Editing a nanobody against a Diabrotica C-type lectin domain-containing protein

The target was a C-type lectin domain-containing protein from Diabrotica, possibly a single domain of it: MCFKFVRVFILVNAFLSNYVNAQNLDQFGDPQYQPSLHLITNGNKSYYIGDIFQGNFFRSEQFCRQHGMNLVSISSSEENDFLKTVIVKQGKKSGDESDEFWTSGTKLPDSHKWIWFTTGRTIPYFNWLKGQPDSNKDYQCIQAKITNDVLQWSNKDCWEEYHFICETTRAVLEGTAINNDYSHLINARY

The starting nanobody, numbered sequentially along its chain, was: QVQLQESGGGLVQAGGSLRLSCTVSGRIYDGHMIGWFRQAAGKGREFVAAMIWYPGRTYHTDSVKGRFTISKDSAKNTMYLQMNSLKPEDTAVYYCAHARRARSELLEKWFANWGQGTQVTVSS

Predicted structure:
Amino acid sequence: MCFKFVRVFILVNAFLSNYVNAQNLDQFGDPQYQPSLHLITNGNKSYYIGDIFQGNFFRSEQFCRQHGMNLVSISSSEENDFLKTVIVKQGKKSGDESDEFWTSGTKLPDSHKWIWFTTGRTIPYFNWLKGQPDSNKDYQCIQAKITNDVLQWSNKDCWEEYHFICETTRAVLEGTAINNDYSHLINARY
Amino acid sequence: QVQLQESGGGLVQAGGSLRLSCTVSGRIYDGHMIGWFRQAAGKGREFVAAMIWYPGRTYHTDSVKGRFTISKDSAKNTMYLQMNSLKPEDTAVYYCAHARRARSELLEKWFANWGQGTQVTVSS
Repeated sequence: MCFKFVRVFILVNAFLSNYVNAQNLDQFGDPQYQPSLHLITNGNKSYYIGDIFQGNFFRSEQFCRQHGMNLVSISSSEENDFLKTVIVKQGKKSGDESDEFWTSGTKLPDSHKWIWFTTGRTIPYFNWLKGQPDSNKDYQCIQAKITNDVLQWSNKDCWEEYHFICETTRAVLEGTAINNDYSHLINARY
Repeated sequence: QVQLQESGGGLVQAGGSLRLSCTVSGRIYDGHMIGWFRQAAGKGREFVAAMIWYPGRTYHTDSVKGRFTISKDSAKNTMYLQMNSLKPEDTAVYYCAHARRARSELLEKWFANWGQGTQVTVSS
């Protein structure tokens, strides 16, 4: 049986021991649905590179939350560099204009402080592209793009449409009793 | 594909007002943009104003900010450009254009579908 690590990881320890053995019975049987995301894990976080569709900041966050995740927060240069490597590896589409991704960075709550929406905390580390942030008051969300082999940030209008990056933590996954592919269908607390 | 038709152009005295309409046939998705560009005689086409169809967020070039207002009537699938305090330098052919991606960098190359244009002439 071949299972995507993503589903097993989301179902966290008690569920992880039940590695889903899908290959045995579906090779000649009913069509199998595979409602899972491909995650990349580093330390306490797992990431999803959302290249299925381009959405505004709000639709991108909605997608992440429907899958038990949030738009990414980038808390260190080490994390920023890791994400660059993930984007390169997952972005087989690097032959196009460089892909652009929403993060959870925003100043929408008060138009002054940059916060990670995911953590609710003021952003202490920045990796702005040269000339950023733009002074346009309507550009209140943080987008990331690889420029000169570095993942660099720009502020953009939150209604612009980009790809996006989701994150979740092992502690959040392990602590969620209903955290699986279908938890978004039950996200009644929101 | 969407098709675009401008109307409302004409001759107006400086300081006057004019309202352009852009009627869109076909489906406009929420993240699509509809915008106005203009081209004065002997010049390149330049951005004037644009809107992300939903939620109706608008952008204007600096030279028209405060004088021109872009709006829509979703029931009629129509976008408007209200032009007030017109100046002779606003004289141009005005084009309606459509883009499938919402971007605040409002370059001509992002707009795939174009109307035929409507002449606006502002006399001094």

Every structure and binding effect described here was predicted by computation, not measured.

The first mutant combined G31T in CDR1 with I52S and Y54N in CDR2, and predicted affinity decreased sharply. In the starting design, the initial template, binder G31 only grazed target E161, while I52 and Y54 packed against target W159. Small polar side chains would cover that tryptophan ring poorly, but the mutant could not be placed reliably, and no one edit could be blamed.

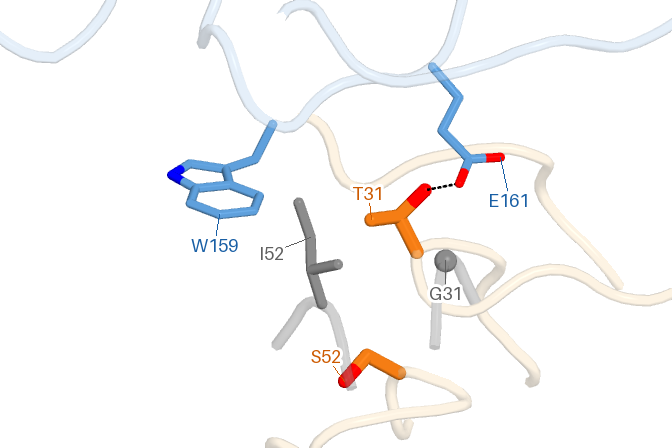
G31T and I52S near target W159 and E161, with old side chains gray, new ones orange and target residues blue. Each close-up shows one of several predicted models, with close polar atoms joined by dashes; only those that persist from model to model count as bonds in the text.

With I52L alone, predicted binding was greatly reduced. The isoleucine had rested on target W159, and with leucine the binding mode became uncertain. The two residues match in size and hydrophobicity but branch at different carbons, which suggests that shape mattered here.

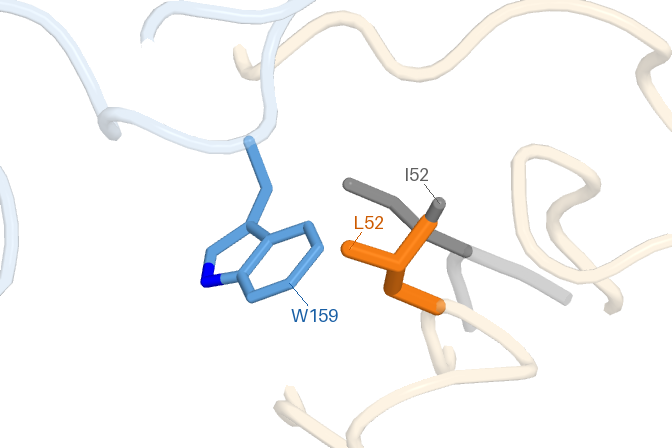
I52L beside target W159.

R103S, in CDR3, came out behind in the prediction. The arginine had hydrogen-bonded to the backbone of target E161 and lain against target Y162. Serine was probably too short to do the same, although the model gave no dependable complex in which to check.

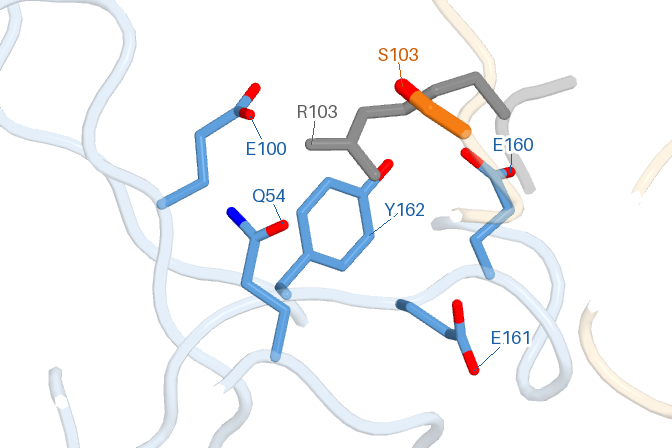
R103S with target Q54, E100, E160, E161 and Y162.

The combination of I52Y, Y54T and A102D was computed to be strongly unfavorable, and its placement was unresolved. It altered two residues that packed on target W159, as well as the alanine whose backbone hydrogen-bonded to that of target E161. An aspartate so near that glutamate may have been repelled, but its effect was not isolated.

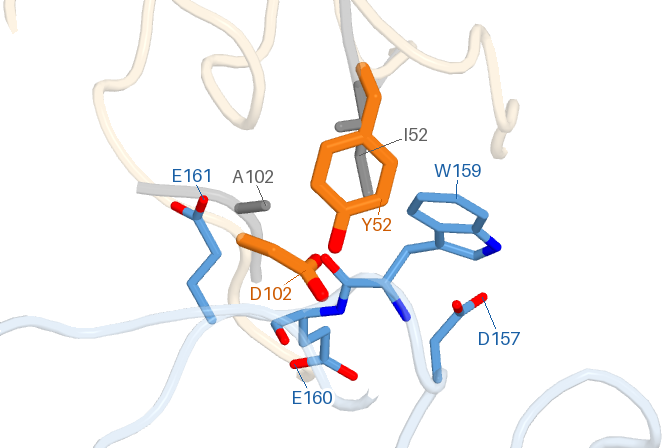
A102D and I52Y laid onto the earlier pose, with target D157, W159, E160 and E161.

For Y59H, R100Q and S104H together, the predicted effect was strongly negative. Binder Y59 had hydrogen-bonded to target D157, R100 had brushed target E161, and S104 had hydrogen-bonded to target Y139 and E160. Histidine may have been too bulky for the serine's place, though no trustworthy arrangement emerged to show it.

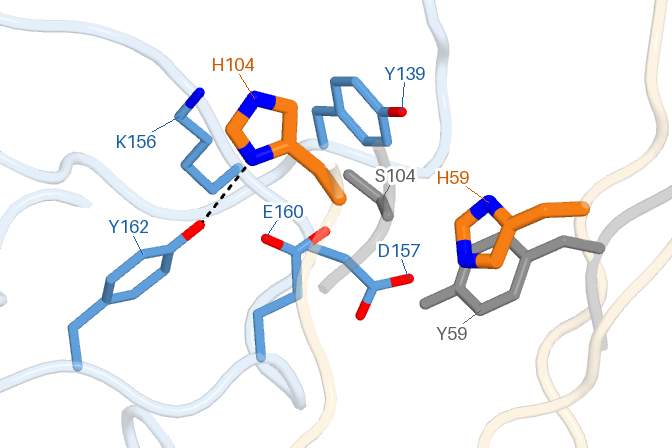
S104H and Y59H with target Y139, K156, D157, E160 and Y162.

G31I increased predicted affinity. The isoleucine made no lasting contact with the target, but its neighbor H32 gained a hydrogen bond to target E161. Meanwhile, binder R57 stopped packing on target W159, and S104 on target Y139. The benefit was plausibly indirect, with a bulky residue in place of flexible glycine settling CDR1 into a useful shape. This mutant became the template.

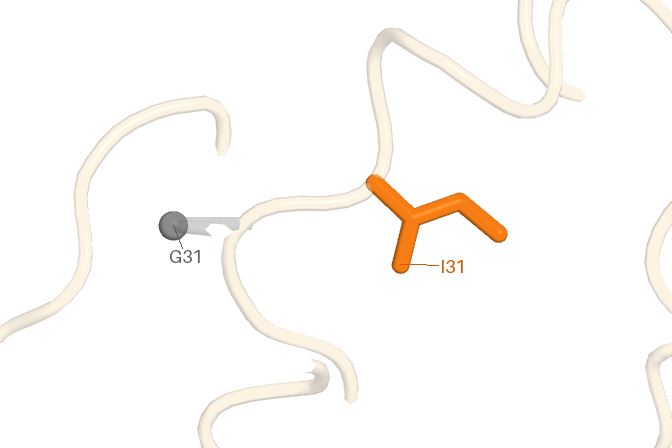
G31I, with the old binder laid onto the new pose and no target residue close enough to draw.

Y59N left predicted binding essentially unchanged. The tyrosine's hydrogen bond to target D157 disappeared, and binder R57 shifted its packing from target D157 to W159. Either the bond was worth little or the shift compensated for it. The template kept its tyrosine.

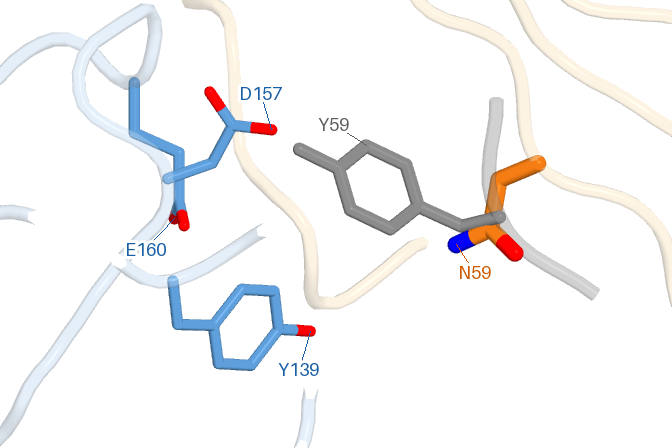
Y59N with target Y139, D157 and E160.

Y54D reduced predicted binding. The tyrosine had packed on target W159, whereas the aspartate held no contact, and renewed packing of binder R57 on that ring did not make up the difference. A short, charged side chain was probably a poor substitute for an aromatic surface, especially near an acidic loop.

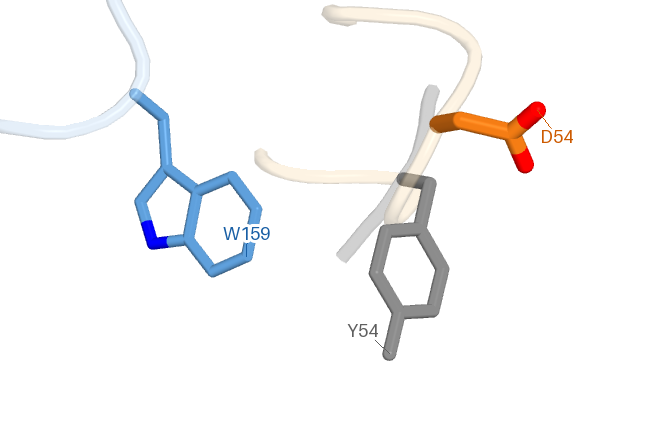
Y54D beside target W159.

A mutant carrying P55L, Y59F and R100F came out far behind in the prediction, with no well-defined position on the target. It gave up the proline that lay against target W159, the hydroxyl that bonded to target D157 and an arginine at the fringe of target E161. Since Y59N had been tolerated, loss of the hydroxyl alone seemed an unlikely explanation.

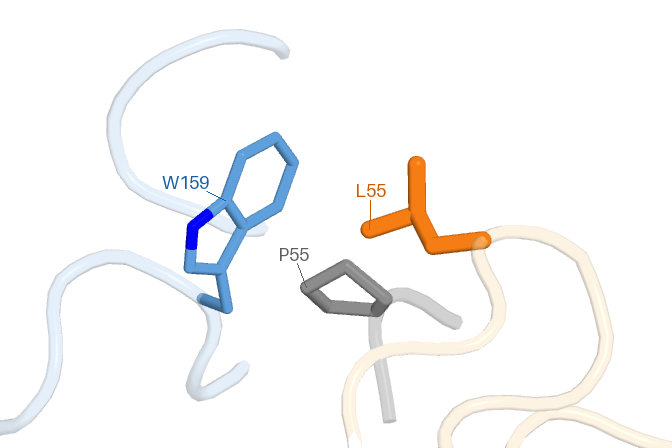
P55L beside target W159.

Predicted affinity fell steeply when P55L was joined by Y59E and R101Y. Besides removing the proline, these edits put a negative charge where the tyrosine had met target D157 and replaced an arginine that packed on target Q54. Charge repulsion may have contributed, but the complex was too uncertain to separate the causes.

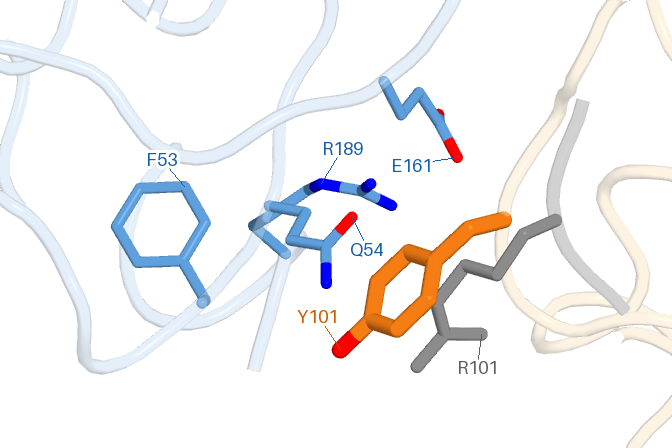
R101Y with target F53, Q54, E161 and R189.

R100P was computed to be favorable and was carried into the template. Arginine and proline alike made only glancing contact with target E161, so the contacts did not explain the gain. Proline restricts the backbone and may have helped hold CDR3 in its bound shape.

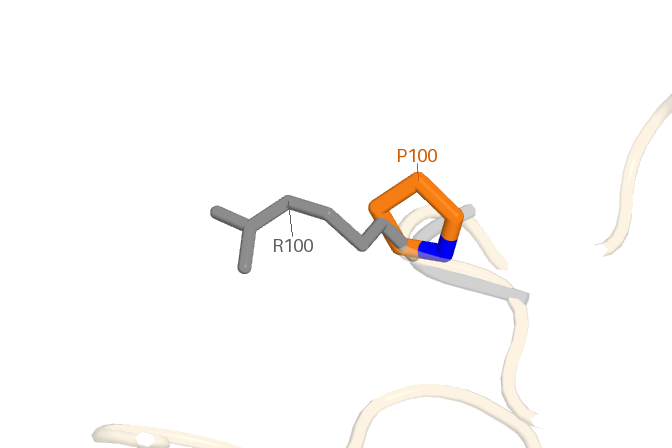
R100P, with no target residue close enough to draw.

Y59R, R103S and E105D together improved predicted binding. Where the tyrosine had offered a hydrogen bond, binder R59 formed salt bridges with target D157 and E160. S103 merely skimmed the surface, giving up the contacts R103 had by then made: hydrogen bonds to target Q54 and the E161 backbone, a salt bridge with target E100, and packing on target Y162. D105 lost the glutamate's faint contact with target E160.

Elsewhere in the binder, R101 took up a hydrogen bond to the backbone of target E161, I52 packed on target E160 and R57 returned to target W159, while S104 lost its side-chain bond and packing with target E160. The new salt bridges were a plausible source of the gain, since R103S alone had been unfavorable in the starting design, but Y59R was never tested alone. All three edits entered the template.

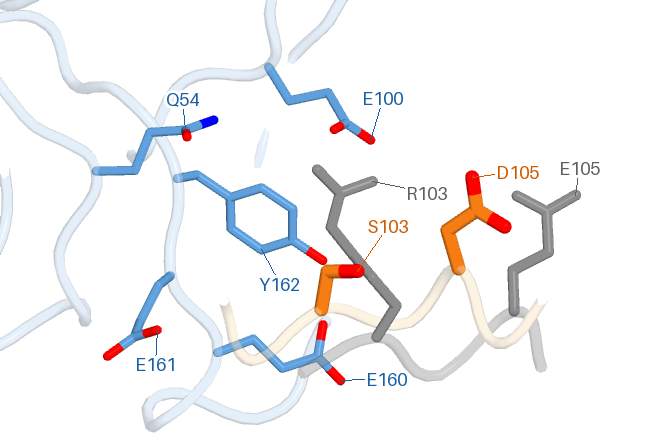
R103S and E105D with target Q54, E100, E160, E161 and Y162.

The predicted effect of S103Y was strongly negative. The serine had lightly touched target E160 and Y162, and the tyrosine found no stable partner. Binder R59 also lost its salt bridge with target D157, and S104 lost a hydrogen bond it had been making to target K156. Because long, flexible arginine had fitted here, the trouble was perhaps the rigid ring rather than size alone.

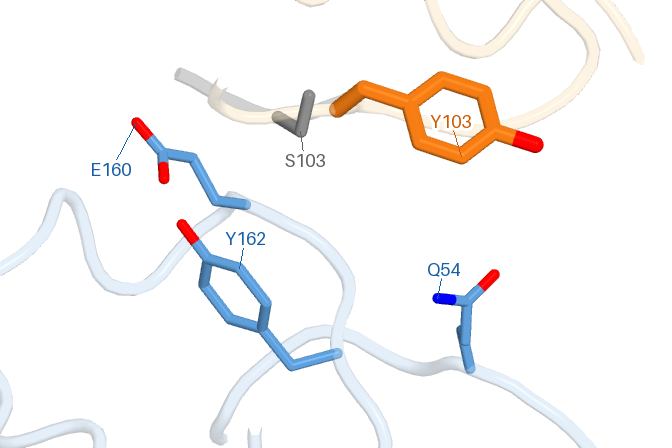
S103Y with target Q54, E160 and Y162.

R57I caused a large decrease in predicted affinity and left the binder without a convincing placement. The arginine had formed salt bridges with target D138 and D157 while packing against them and W159. Isoleucine has neither the charge nor the reach, which probably explained the loss.

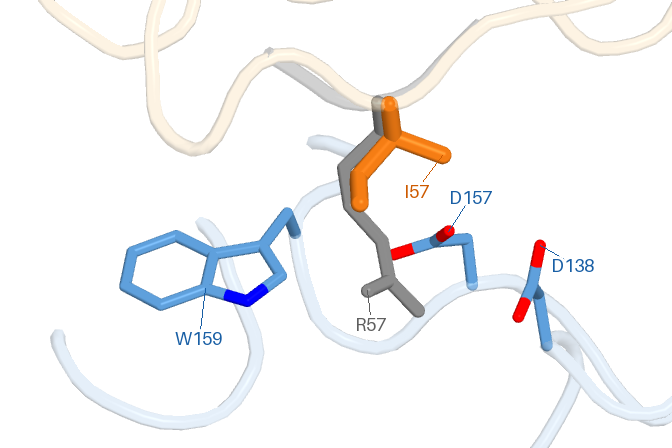
R57I laid onto the earlier pose, with target D138, D157 and W159.

With R27D in CDR1, predicted binding stayed about the same. Neither side chain engaged the target consistently, so reversing a charge outside the interface apparently mattered little. The edit was not retained.

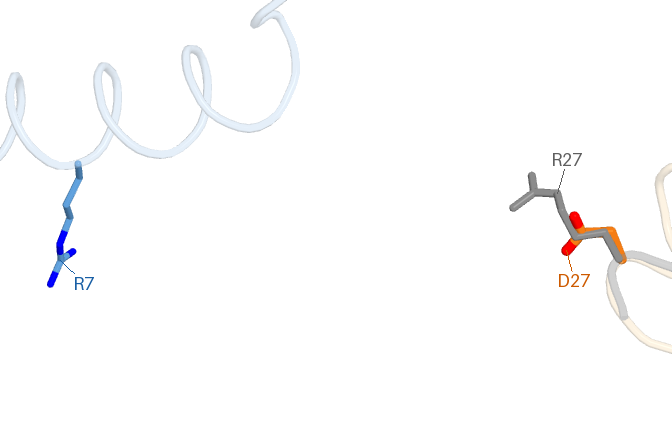
R27D with target R7.

R59I, P100T and S103H were together computed to be highly unfavorable. Binder I59 lost the salt bridges with target D157 and E160, T100 lost the proline's slight contact with target E161, and H103 only brushed target E160, E161 and Y162. Binder S104 regained a hydrogen bond to target E160, without rescuing the mutant. Lost charge pairing and a looser CDR3 could each have contributed.

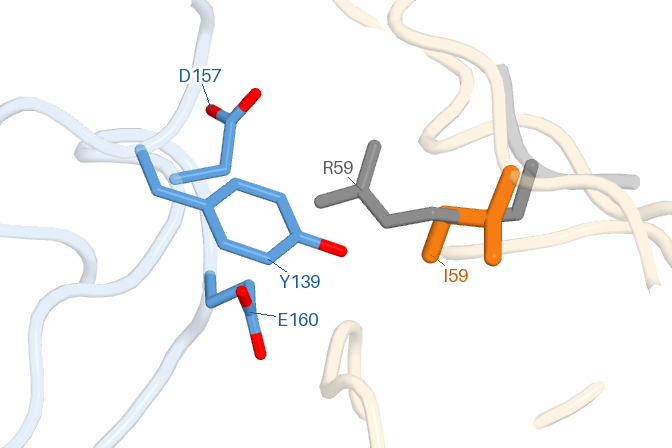
R59I with target Y139, D157 and E160.

P55F greatly reduced predicted binding. Phenylalanine still packed on target W159, but binder Y54 no longer did, and a new salt bridge from binder R101 to target E100 did not compensate. The larger ring may have displaced its neighbor, or CDR2 may have needed proline to keep its shape.

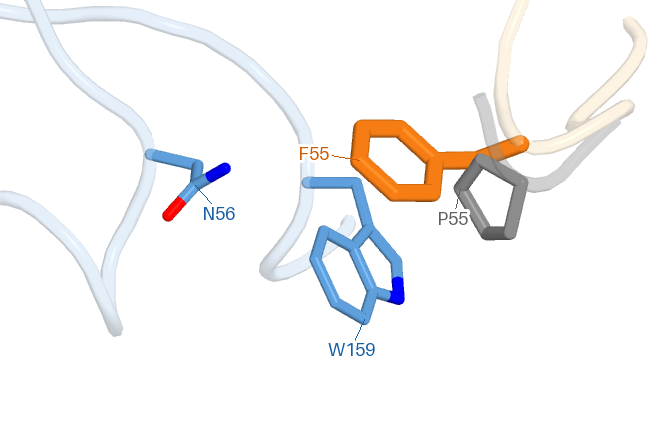
P55F with target N56 and W159.

The best design overall carried G31I, Y59R, R100P, R103S and E105D. It came out far ahead of the start in the prediction, although its interface was modelled with only moderate confidence. Its sequence was: QVQLQESGGGLVQAGGSLRLSCTVSGRIYDIHMIGWFRQAAGKGREFVAAMIWYPGRTRHTDSVKGRFTISKDSAKNTMYLQMNSLKPEDTAVYYCAHAPRASSDLLEKWFANWGQGTQVTVSS

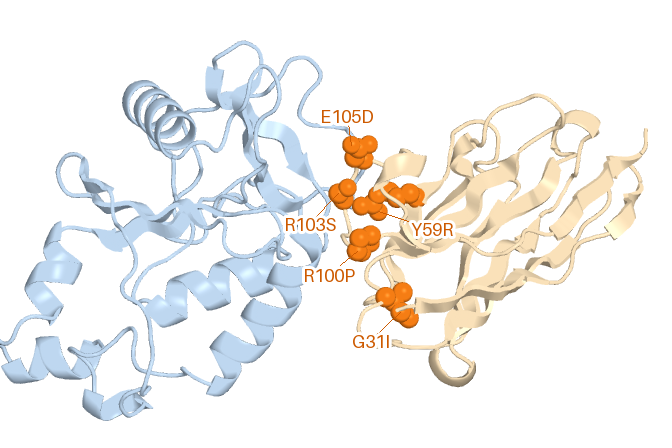
The final complex, with the target pale blue, the binder pale orange and side chains that differ from the start as orange spheres.

On this target, the predictions favor a binder that covers W159 closely and meets the surrounding acidic loops with positive charge. Binder I52, Y54 and P55 supplied the hydrophobic cover, and every mutant that altered them fell behind. Arginines at binder positions 57 and 59 paired with target D138, D157 and E160, with the evidence clearest for R57. Target E161 was held by hydrogen bonds from binder H32, R101 and the backbone of A102, while the small, polar binder S104 bonded to target K156.

The predictions also favor isoleucine at binder position 31 and proline at 100, probably for loop shape rather than direct contact. They argue against aspartate at 54, an uncharged hydrophobic residue at 57, an aromatic ring at 55 or 103, and even a conservative change to leucine at 52.